The target was the pentacotripeptide-repeat region of a PRORP domain-containing protein from Amborella trichopoda.

Target sequence: MTQEAKQVINEMLENELKPDYYIYSSLIDRLVRVEELEEAFSVKDKMVTTSIQPSAITYNMLIHGVCKKGMVKDADKLLDEMVRMGYTPDSMAYTSVIEGHCKNQNLAEAFDLLAKMKQRKVKPYVCGNL

Starting nanobody, numbered sequentially along the chain: QVQLVESGGGVVQPGRSLRLSCAASGSILYISVSGWYRQAPGKQRELVASIRSYGGSTNYADSVKGRFTISRDNSKNTMYLQMNSLKPEDTAVYYCYAKIYEVLPDRDLRLETYWGQGTQVTVSS

Folding the sequences together gives this model.
Amino acid sequence: MTQEAKQVINEMLENELKPDYYIYSSLIDRLVRVEELEEAFSVKDKMVTTSIQPSAITYNMLIHGVCKKGMVKDADKLLDEMVRMGYTPDSMAYTSVIEGHCKNQNLAEAFDLLAKMKQRKVKPYVCGNL
Amino acid sequence: QVQLVESGGGVVQPGRSLRLSCAASGSILYISVSGWYRQAPGKQRELVASIRSYGGSTNYADSVKGRFTISRDNSKNTMYLQMNSLKPEDTAVYYCYAKIYEVLPDRDLRLETYWGQGTQVTVSS
């Protein structure tokens, strides 16, 4: 094998190891699954510092994770950030946050979010215990 | 391959200060936890300080609280240990360590603990 061929092979391996959206998204998904949510937020921040933009999928994974742990204030912040980034939250994202507020007895916040869904013409998912 | 390289050790008088650095290089996706251990002659390696990436949460050995400060620069994958009011009992080899998510061939992820080679700190008159 020539030196030029070895150099090409090394460059291919280095490119294979470069971080991208998919590998960061995989790490965030893993951290959410094991409920290491604050570390998942730190990885999202790392994505931005490496000029890799979080996507609607990134926000949905984080919203689901924080709602599952009852971290409703973090869920509100993520939903607002998602909108500020130009993404339209879908019914699943709104429903997860609304259910989080209902479980925490934050009924006023839940109704405010339901009103926002109606204003944005997203079909509501009824808070099942209300 | 991930490598950790320490620097900043040396010989100083009691009461003086030193700043240790640890630079990480290689296929690093994310550094989860990093910190310093030390080993004095005839003793077991002991934790000195650690820092998590999220929230900057730190942990210090009781013997160094108030004197040592750990910090990190994420843009350079470098962490620091500021050691003030040094005492003879701080004499040891200081090892940096980090728990690092790395990208492997075929785009797999691995969390591994890496260690530096160590840097000597000697506090004596």
């Amino acid at each position: 094998m020539t030196q030029e061929a070895k150099q090409v092979i090394n460059e291919m391996l280095e490119n294979e190891l470069k971080p991208d959206y998919y590998i960061y998204s995989s790490l965030i998904d893993r951290l959410v699954r094991v409920e290491e949510l604050e570390e998942a937020f730190s990885v999202k921040d790392k994505m931005v510092t490496t000029s890799i933009q979080p996507s609607a999928i990134t926000y949905n994974m984080l919203i689901h994770g924080v709602c599952k742990k009852g971290m409703v204030k973090d869920a509100d912040k993520l939903l607002d950030e998602m909108v500020r980034m130009g993404y339209t939250p879908d019914s699943m994202a709104y429903t997860s946050v609304i259910e989080g507020h209902c479980k925490n007895q934050n009924l006023a916040e839940a109704f405010d979010l339901l009103a926002k869904m109606k204003q944005r013409k997203v079909k509501p998912y009824v808070c099942g215990n209300l | 391959q991930v490598q950790l390289v320490e620097s900043g050790g040396g010989v100083v008088q009691p009461g003086r200060s030193l700043r240790l650095s640890c630079a990480a290089s290689g296929s690093i996706l994310y550094i989860s936890v990093s910190g310093w251990y030390r080993q004095a002659p005839g003793k077991q390696r002991e934790l000195v300080a650690s820092i998590r990436s999220y929230g900057g949460s730190t942990n210090y050995a009781d013997s160094v609280k108030g004197r040592f400060t750990i910090s990190r620069d994420n843009s350079k994958n470098t962490m620091y240990l500021q050691m003030n009011s040094l005492k003879p009992e701080d004499t040891a080899v200081y090892y940096c360590y980090a728990k690092i998510y790395e990208v492997l061939p075929d785009r797999d992820l691995r969390l591994e603990t890496y260690w530096g080679q160590g840097t000597q700190v000697t506090v004596s008159s």

Every structure and outcome here was computed by structure prediction, and no binding was measured.

The first candidate combined I28P and Y30I in CDR1, for a large predicted loss against the starting design. Binder Y30 had lain against target L27, E39, S42, V43 and K46 and hydrogen-bonded to S42, whereas binder I28 only grazed target P19. The candidate could not be placed reliably on the target. Isoleucine lacks tyrosine's broad ring and proline restricts the backbone, so either could have been responsible.

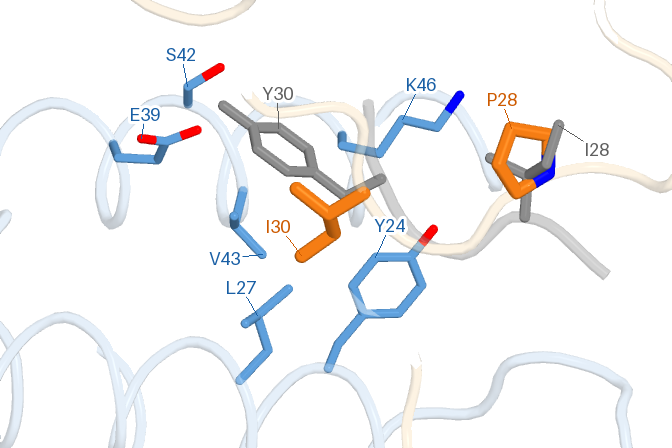
Y30I and I28P overlaid on the earlier pose near target Y24, L27, E39 and S42, with old side chains gray, new ones orange and target residues blue. The close-ups each come from a single predicted structure, whose polar contacts are dashed; the text follows the consensus of the predictions, so the two can differ.

Y30V, together with P105W, D106H and R107W in CDR3, was computed to be strongly unfavorable. No dependable pose emerged. Besides losing the ring at position 30, the binder gave up R107, which had formed a salt bridge with target D20 and hydrogen bonds to the backbone of E16 and K18. Tryptophan cannot supply that charge. Binder P105 and D106 had been only marginally in contact.

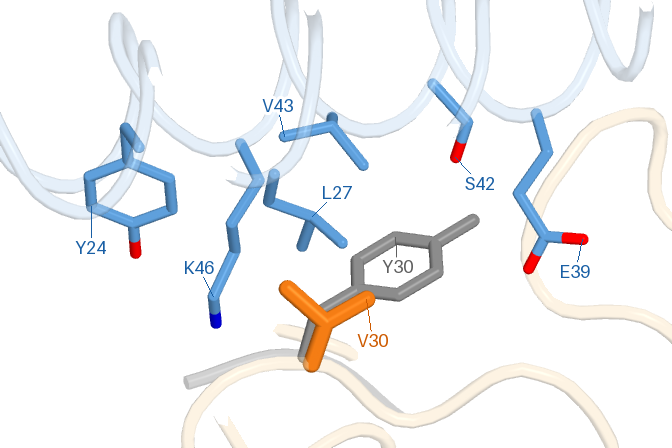
Y30V overlaid on the earlier pose beside target L27, E39, S42, V43 and K46.

Pairing Y30G with S53T in CDR2 put the next candidate far behind in the prediction, with its position on the target uncertain. Binder S53 had merely brushed target S42, while glycine removed the whole side chain at position 30. Lost packing against the target helix was the likelier explanation, although the changes were not separated.

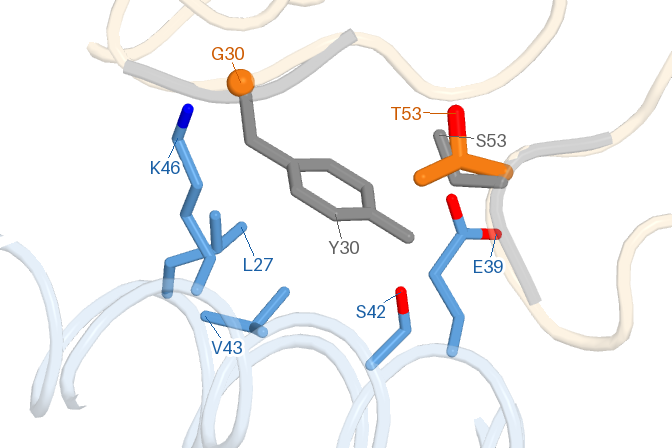
Y30G and S53T overlaid on the earlier pose near target E39, S42, V43 and K46.

S27M in CDR1 and L109I in CDR3 were predicted to strengthen binding, and this candidate became the running best. Binder M27 met target L17 as serine had, but offered the leucine a longer, nonpolar partner. Binder I109 kept the packing against target I23, S26 and L27, and exchanged packing on R30 for a backbone hydrogen bond to it. Next door, binder D108 gained a salt bridge with that arginine, suggesting a better-seated loop.

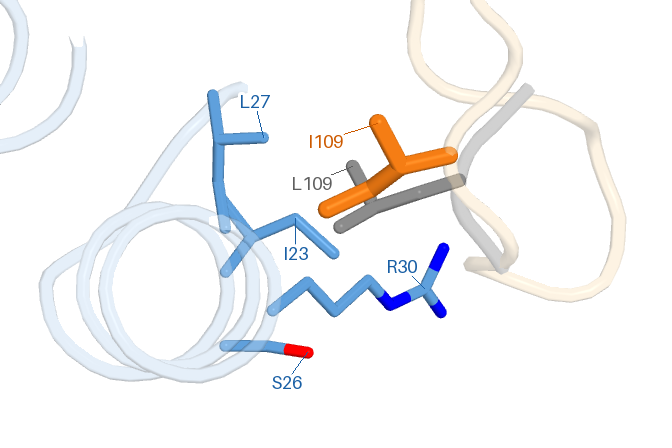
L109I beside target I23, S26, L27 and R30.

The combination of I28W, L29V, Y101R and I109A was predicted to be severely deleterious. It yielded no trustworthy pose. Binder L29 had nestled among target P19, I23, Y24 and L27, with a backbone hydrogen bond to Y24, and binder Y101 and I109 had also covered target L27. Shortening two of these side chains and putting a charge on the third probably left this hydrophobic surface poorly matched.

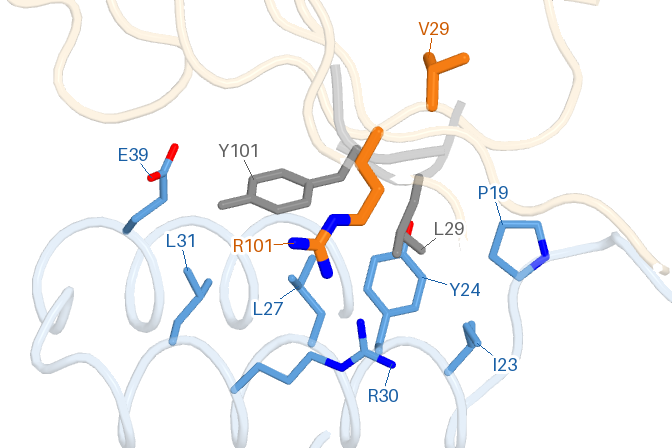
L29V and Y101R overlaid on the earlier pose near target P19, I23, Y24 and L27.

A large predicted loss followed S32T and R107L, and the complex was no longer well defined. Binder S32 had hydrogen-bonded to target E39. Threonine keeps a hydroxyl but adds a methyl group that may not have fitted. Leucine at 107 could reproduce neither the arginine's salt bridge to target D20 nor its side-chain hydrogen bonding.

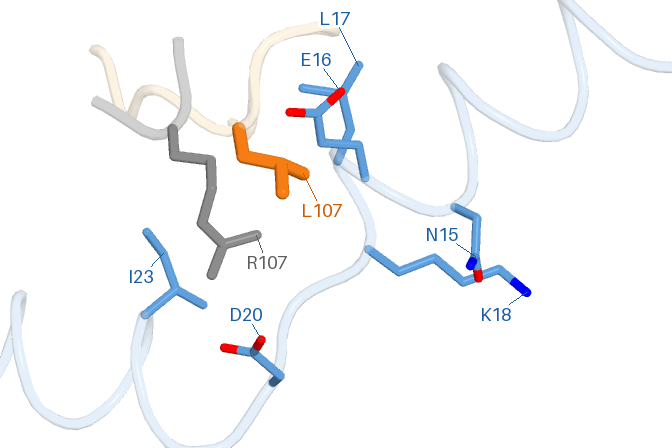
R107L overlaid on the earlier pose near target E16, K18, D20 and I23.

With Y30F, G55H, I109P and T113D, the next candidate came out ahead in the prediction and took over as the running best. Binder F30 still packed against target E39, S42, V43 and K46, so the hydrogen bond from tyrosine to S42 was dispensable in this setting. In CDR2, where G55 had made no lasting contact, H55 lay against target F41 and hydrogen-bonded to D74. Its neighbors engaged too: binder R52 formed a salt bridge with target E38, and binder Y54 gained packing on M71 and a backbone hydrogen bond to S42.

Binder P109 lost contact with target S26 but retained I23, L27 and the backbone bond to R30, while position 113 stayed clear of the target. The wider CDR2 footprint was a plausible source of the gain, though no change was tested alone.

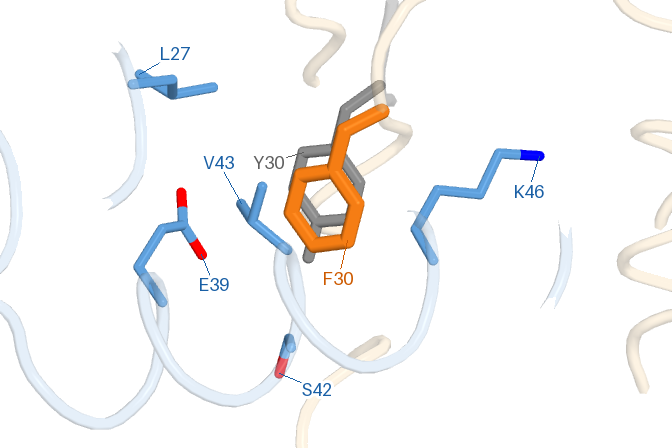
Y30F beside target L27, E39, S42, V43 and K46.

M27S and L29V were predicted to weaken binding sharply, leaving no credible pose. Binder M27 had by then been resting on target L17 and K18, and serine withdrew most of that side chain. Valine, shorter than leucine and branched nearer the backbone, may have been unable to reach as far between target P19, I23 and Y24.

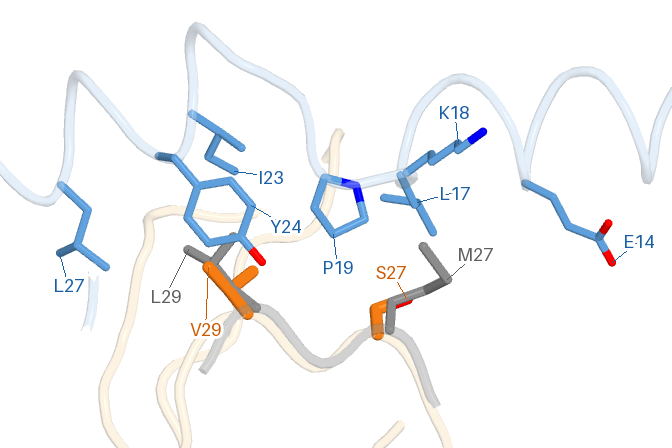
L29V and M27S overlaid on the earlier pose near target L17, K18, P19, I23 and Y24.

L29P with V103Y was also computed to be highly unfavorable. The binder found no settled placement. Proline has no backbone NH and little reach, which could have disturbed both the hydrogen bond to target Y24 and the packing around it. In CDR3, V103 had fitted against target L17, P19 and I23, where tyrosine may have been too bulky.

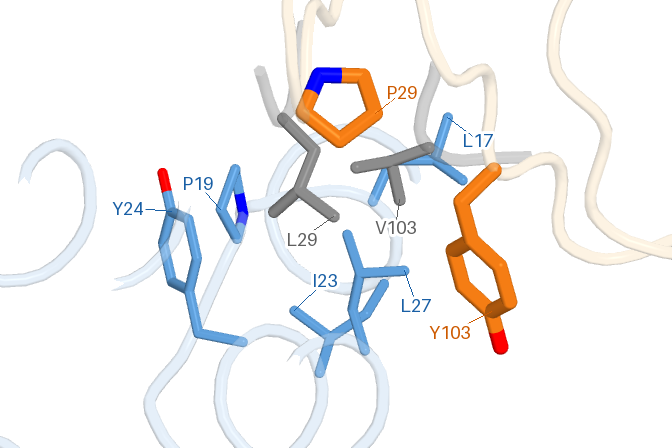
V103Y and L29P overlaid on the earlier pose near target L17, P19, I23 and Y24.

Y101W, R107L, D108E and P109I, all in CDR3, came out behind in the prediction. This time a pose survived. Binder W101 kept target L27, added L31 and hydrogen-bonded to E39. However, binder L107 left target E16 and D20 to pack against K6 and I9, and binder E108 lost the salt bridge to R30 despite carrying the same charge as aspartate. Binder I109 held target I23 and R30 but not L27.

Elsewhere, binder V103 parted from target L17 and I23, and binder M27 from K18. The loop appeared to have shifted, and its new contacts did not seem to make up for the lost salt bridges and packing.

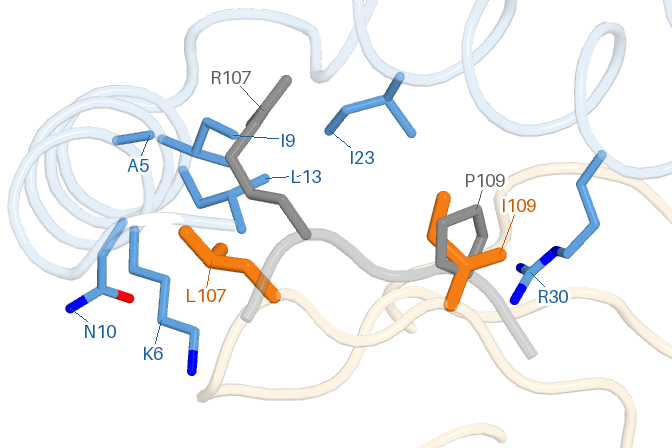
R107L and P109I near target K6, I9, I23 and R30.

M27D, L29F, S32N and P109W brought a heavy predicted loss, without a reliable binding geometry. Aspartate placed a charge where methionine had met target L17, and asparagine altered the reach of the group that had hydrogen-bonded to target E39. The aromatic rings at binder positions 29 and 109 may have crowded target I23 and L27, which smaller residues had covered.

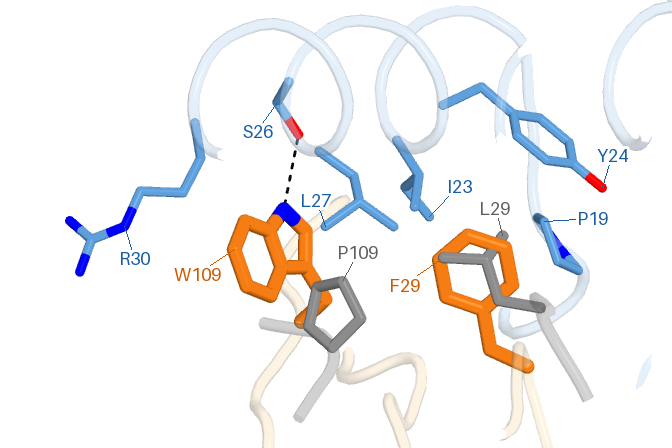
L29F and P109W near target P19, I23, Y24, L27 and R30.

R52S and Y54F in CDR2 were predicted to be strongly deleterious. The resulting pose was too uncertain to interpret. Serine could not maintain the salt bridge to target E38. Binder Y54 had packed against target E38, F41, M71 and D74 and hydrogen-bonded to D74, and phenylalanine kept the ring but dropped the hydroxyl. The pair of changes suggested that this acidic region needed polar partners as well as packing.

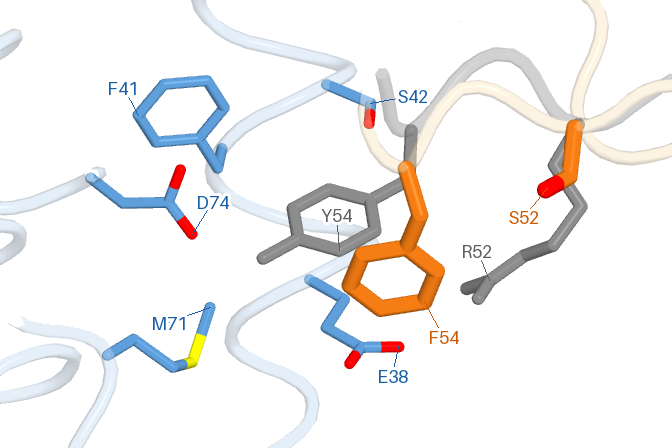
Y54F and R52S overlaid on the earlier pose near target E38, F41, S42, M71 and D74.

A candidate carrying M27S, F30Y, R107Y and L111Y fell far behind in the prediction and had no convincing pose. Tyrosine at 30 had been compatible with earlier designs, so its return was not an obvious cause. Losing methionine's packing on target L17 and K18, or arginine's pairing with target D20, seemed more likely. Binder L111 had only skimmed target E39.

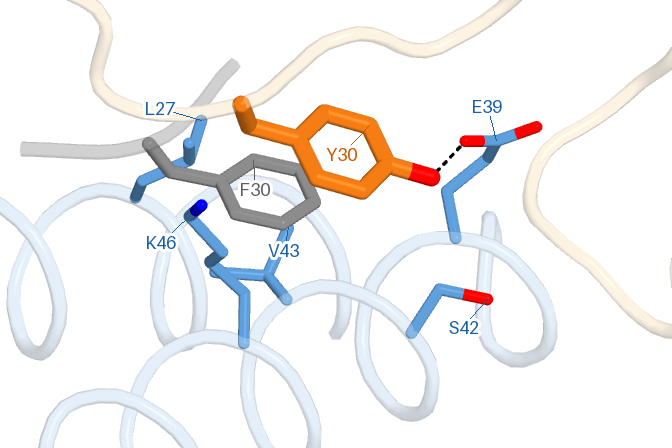
F30Y beside target L27, E39, S42, V43 and K46.

V33E in CDR1 and S57I in CDR2 gave a predicted gain, and both were carried into the running best. Neither position made a persistent contact with the target before or after, so the contacts did not explain the result. An indirect effect on the shape of the loops was possible.

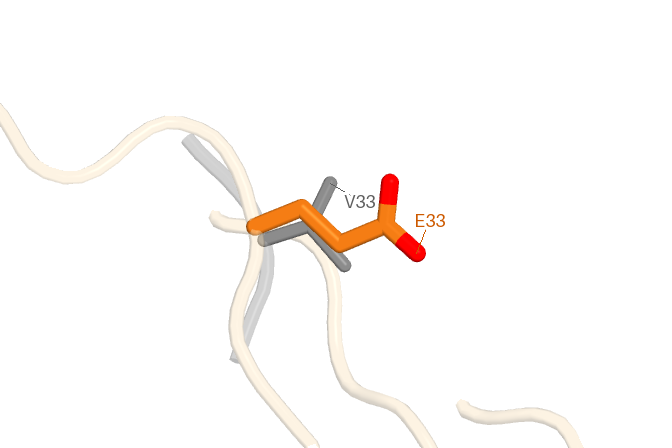
V33E, with no target residue close enough to be drawn.

Y101F and P109Q were predicted to weaken binding greatly, and the binder's placement became doubtful. In the running best, Y101 packed against target L27 and E39 and hydrogen-bonded to E39, a bond that phenylalanine's side chain cannot make. Glutamine at 109 put a flexible, polar group beside target I23 and may have loosened the backbone that bonded to R30.

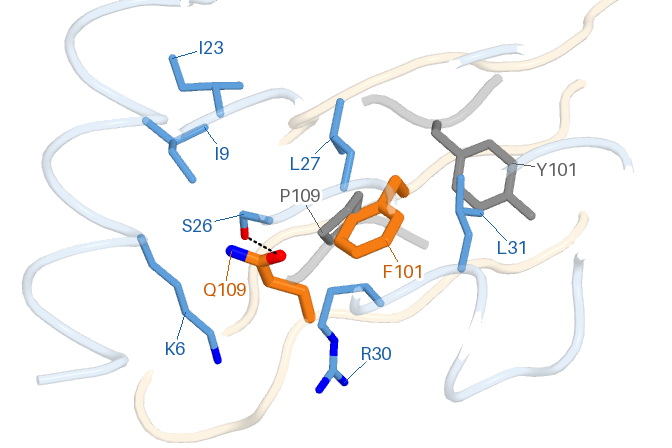
Y101F and P109Q near target I23, S26, L27 and R30.

I28Y, F30M, P105I and P109Y were computed to be very unfavorable, again without a secure pose. Methionine is hydrophobic but lacks the flat face that binder F30 presented to target E39, S42, V43 and K46. The candidate also replaced the CDR3 prolines that touched target L17 and I23 and enlarged the peripheral residue 28, so the cause could not be narrowed down.

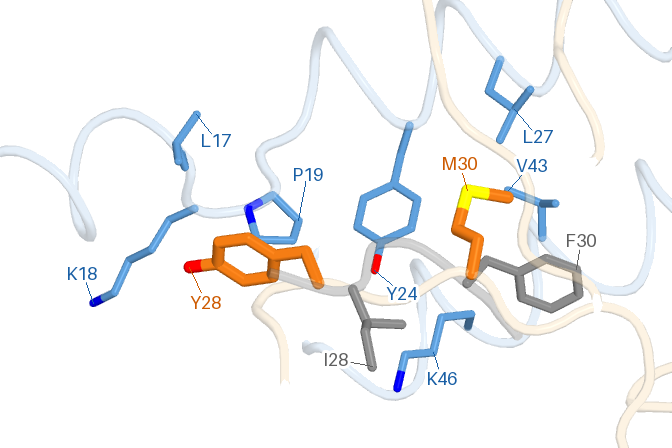
F30M and I28Y overlaid on the earlier pose near target P19, Y24, V43 and K46.

The best design overall carried S27M, Y30F, V33E, G55H, S57I, L109P and T113D. It came out far ahead of the starting nanobody in the prediction, with a modelled interface of moderate confidence.

Final sequence: QVQLVESGGGVVQPGRSLRLSCAASGMILFISESGWYRQAPGKQRELVASIRSYHGITNYADSVKGRFTISRDNSKNTMYLQMNSLKPEDTAVYYCYAKIYEVLPDRDPRLEDYWGQGTQVTVSS

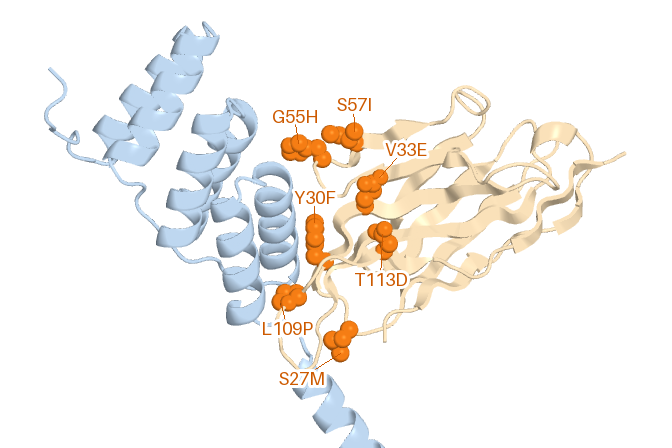
The final complex, with the target pale blue, the binder pale orange and side chains that differ from the start as orange spheres.

The predictions favored a binder that covered the target's nonpolar patch around L17, P19, I23, Y24 and L27 with closely fitting side chains: methionine at 27, leucine at 29, valine at 103 and a compact hydrophobic residue, such as proline or isoleucine, at 109. Position 30 was best served by an aromatic ring against target E39, S42, V43 and K46.

Around that core, they favored complementary charges, with binder R107 facing target D20, binder D108 facing R30 and binder R52 facing E38. Hydrogen bonds from binder S32 and Y101 to target E39 completed the central region, while binder Y54 and H55 combined ring packing on target F41 with hydrogen bonds to D74.

The predictions argued against replacing L29, putting a nonaromatic residue at 30, placing small polar residues at 27 or large rings at 109, and removing the salt bridges or the tyrosine hydroxyls at 54 and 101. Because every candidate carried several changes, these preferences remained inferences from combinations.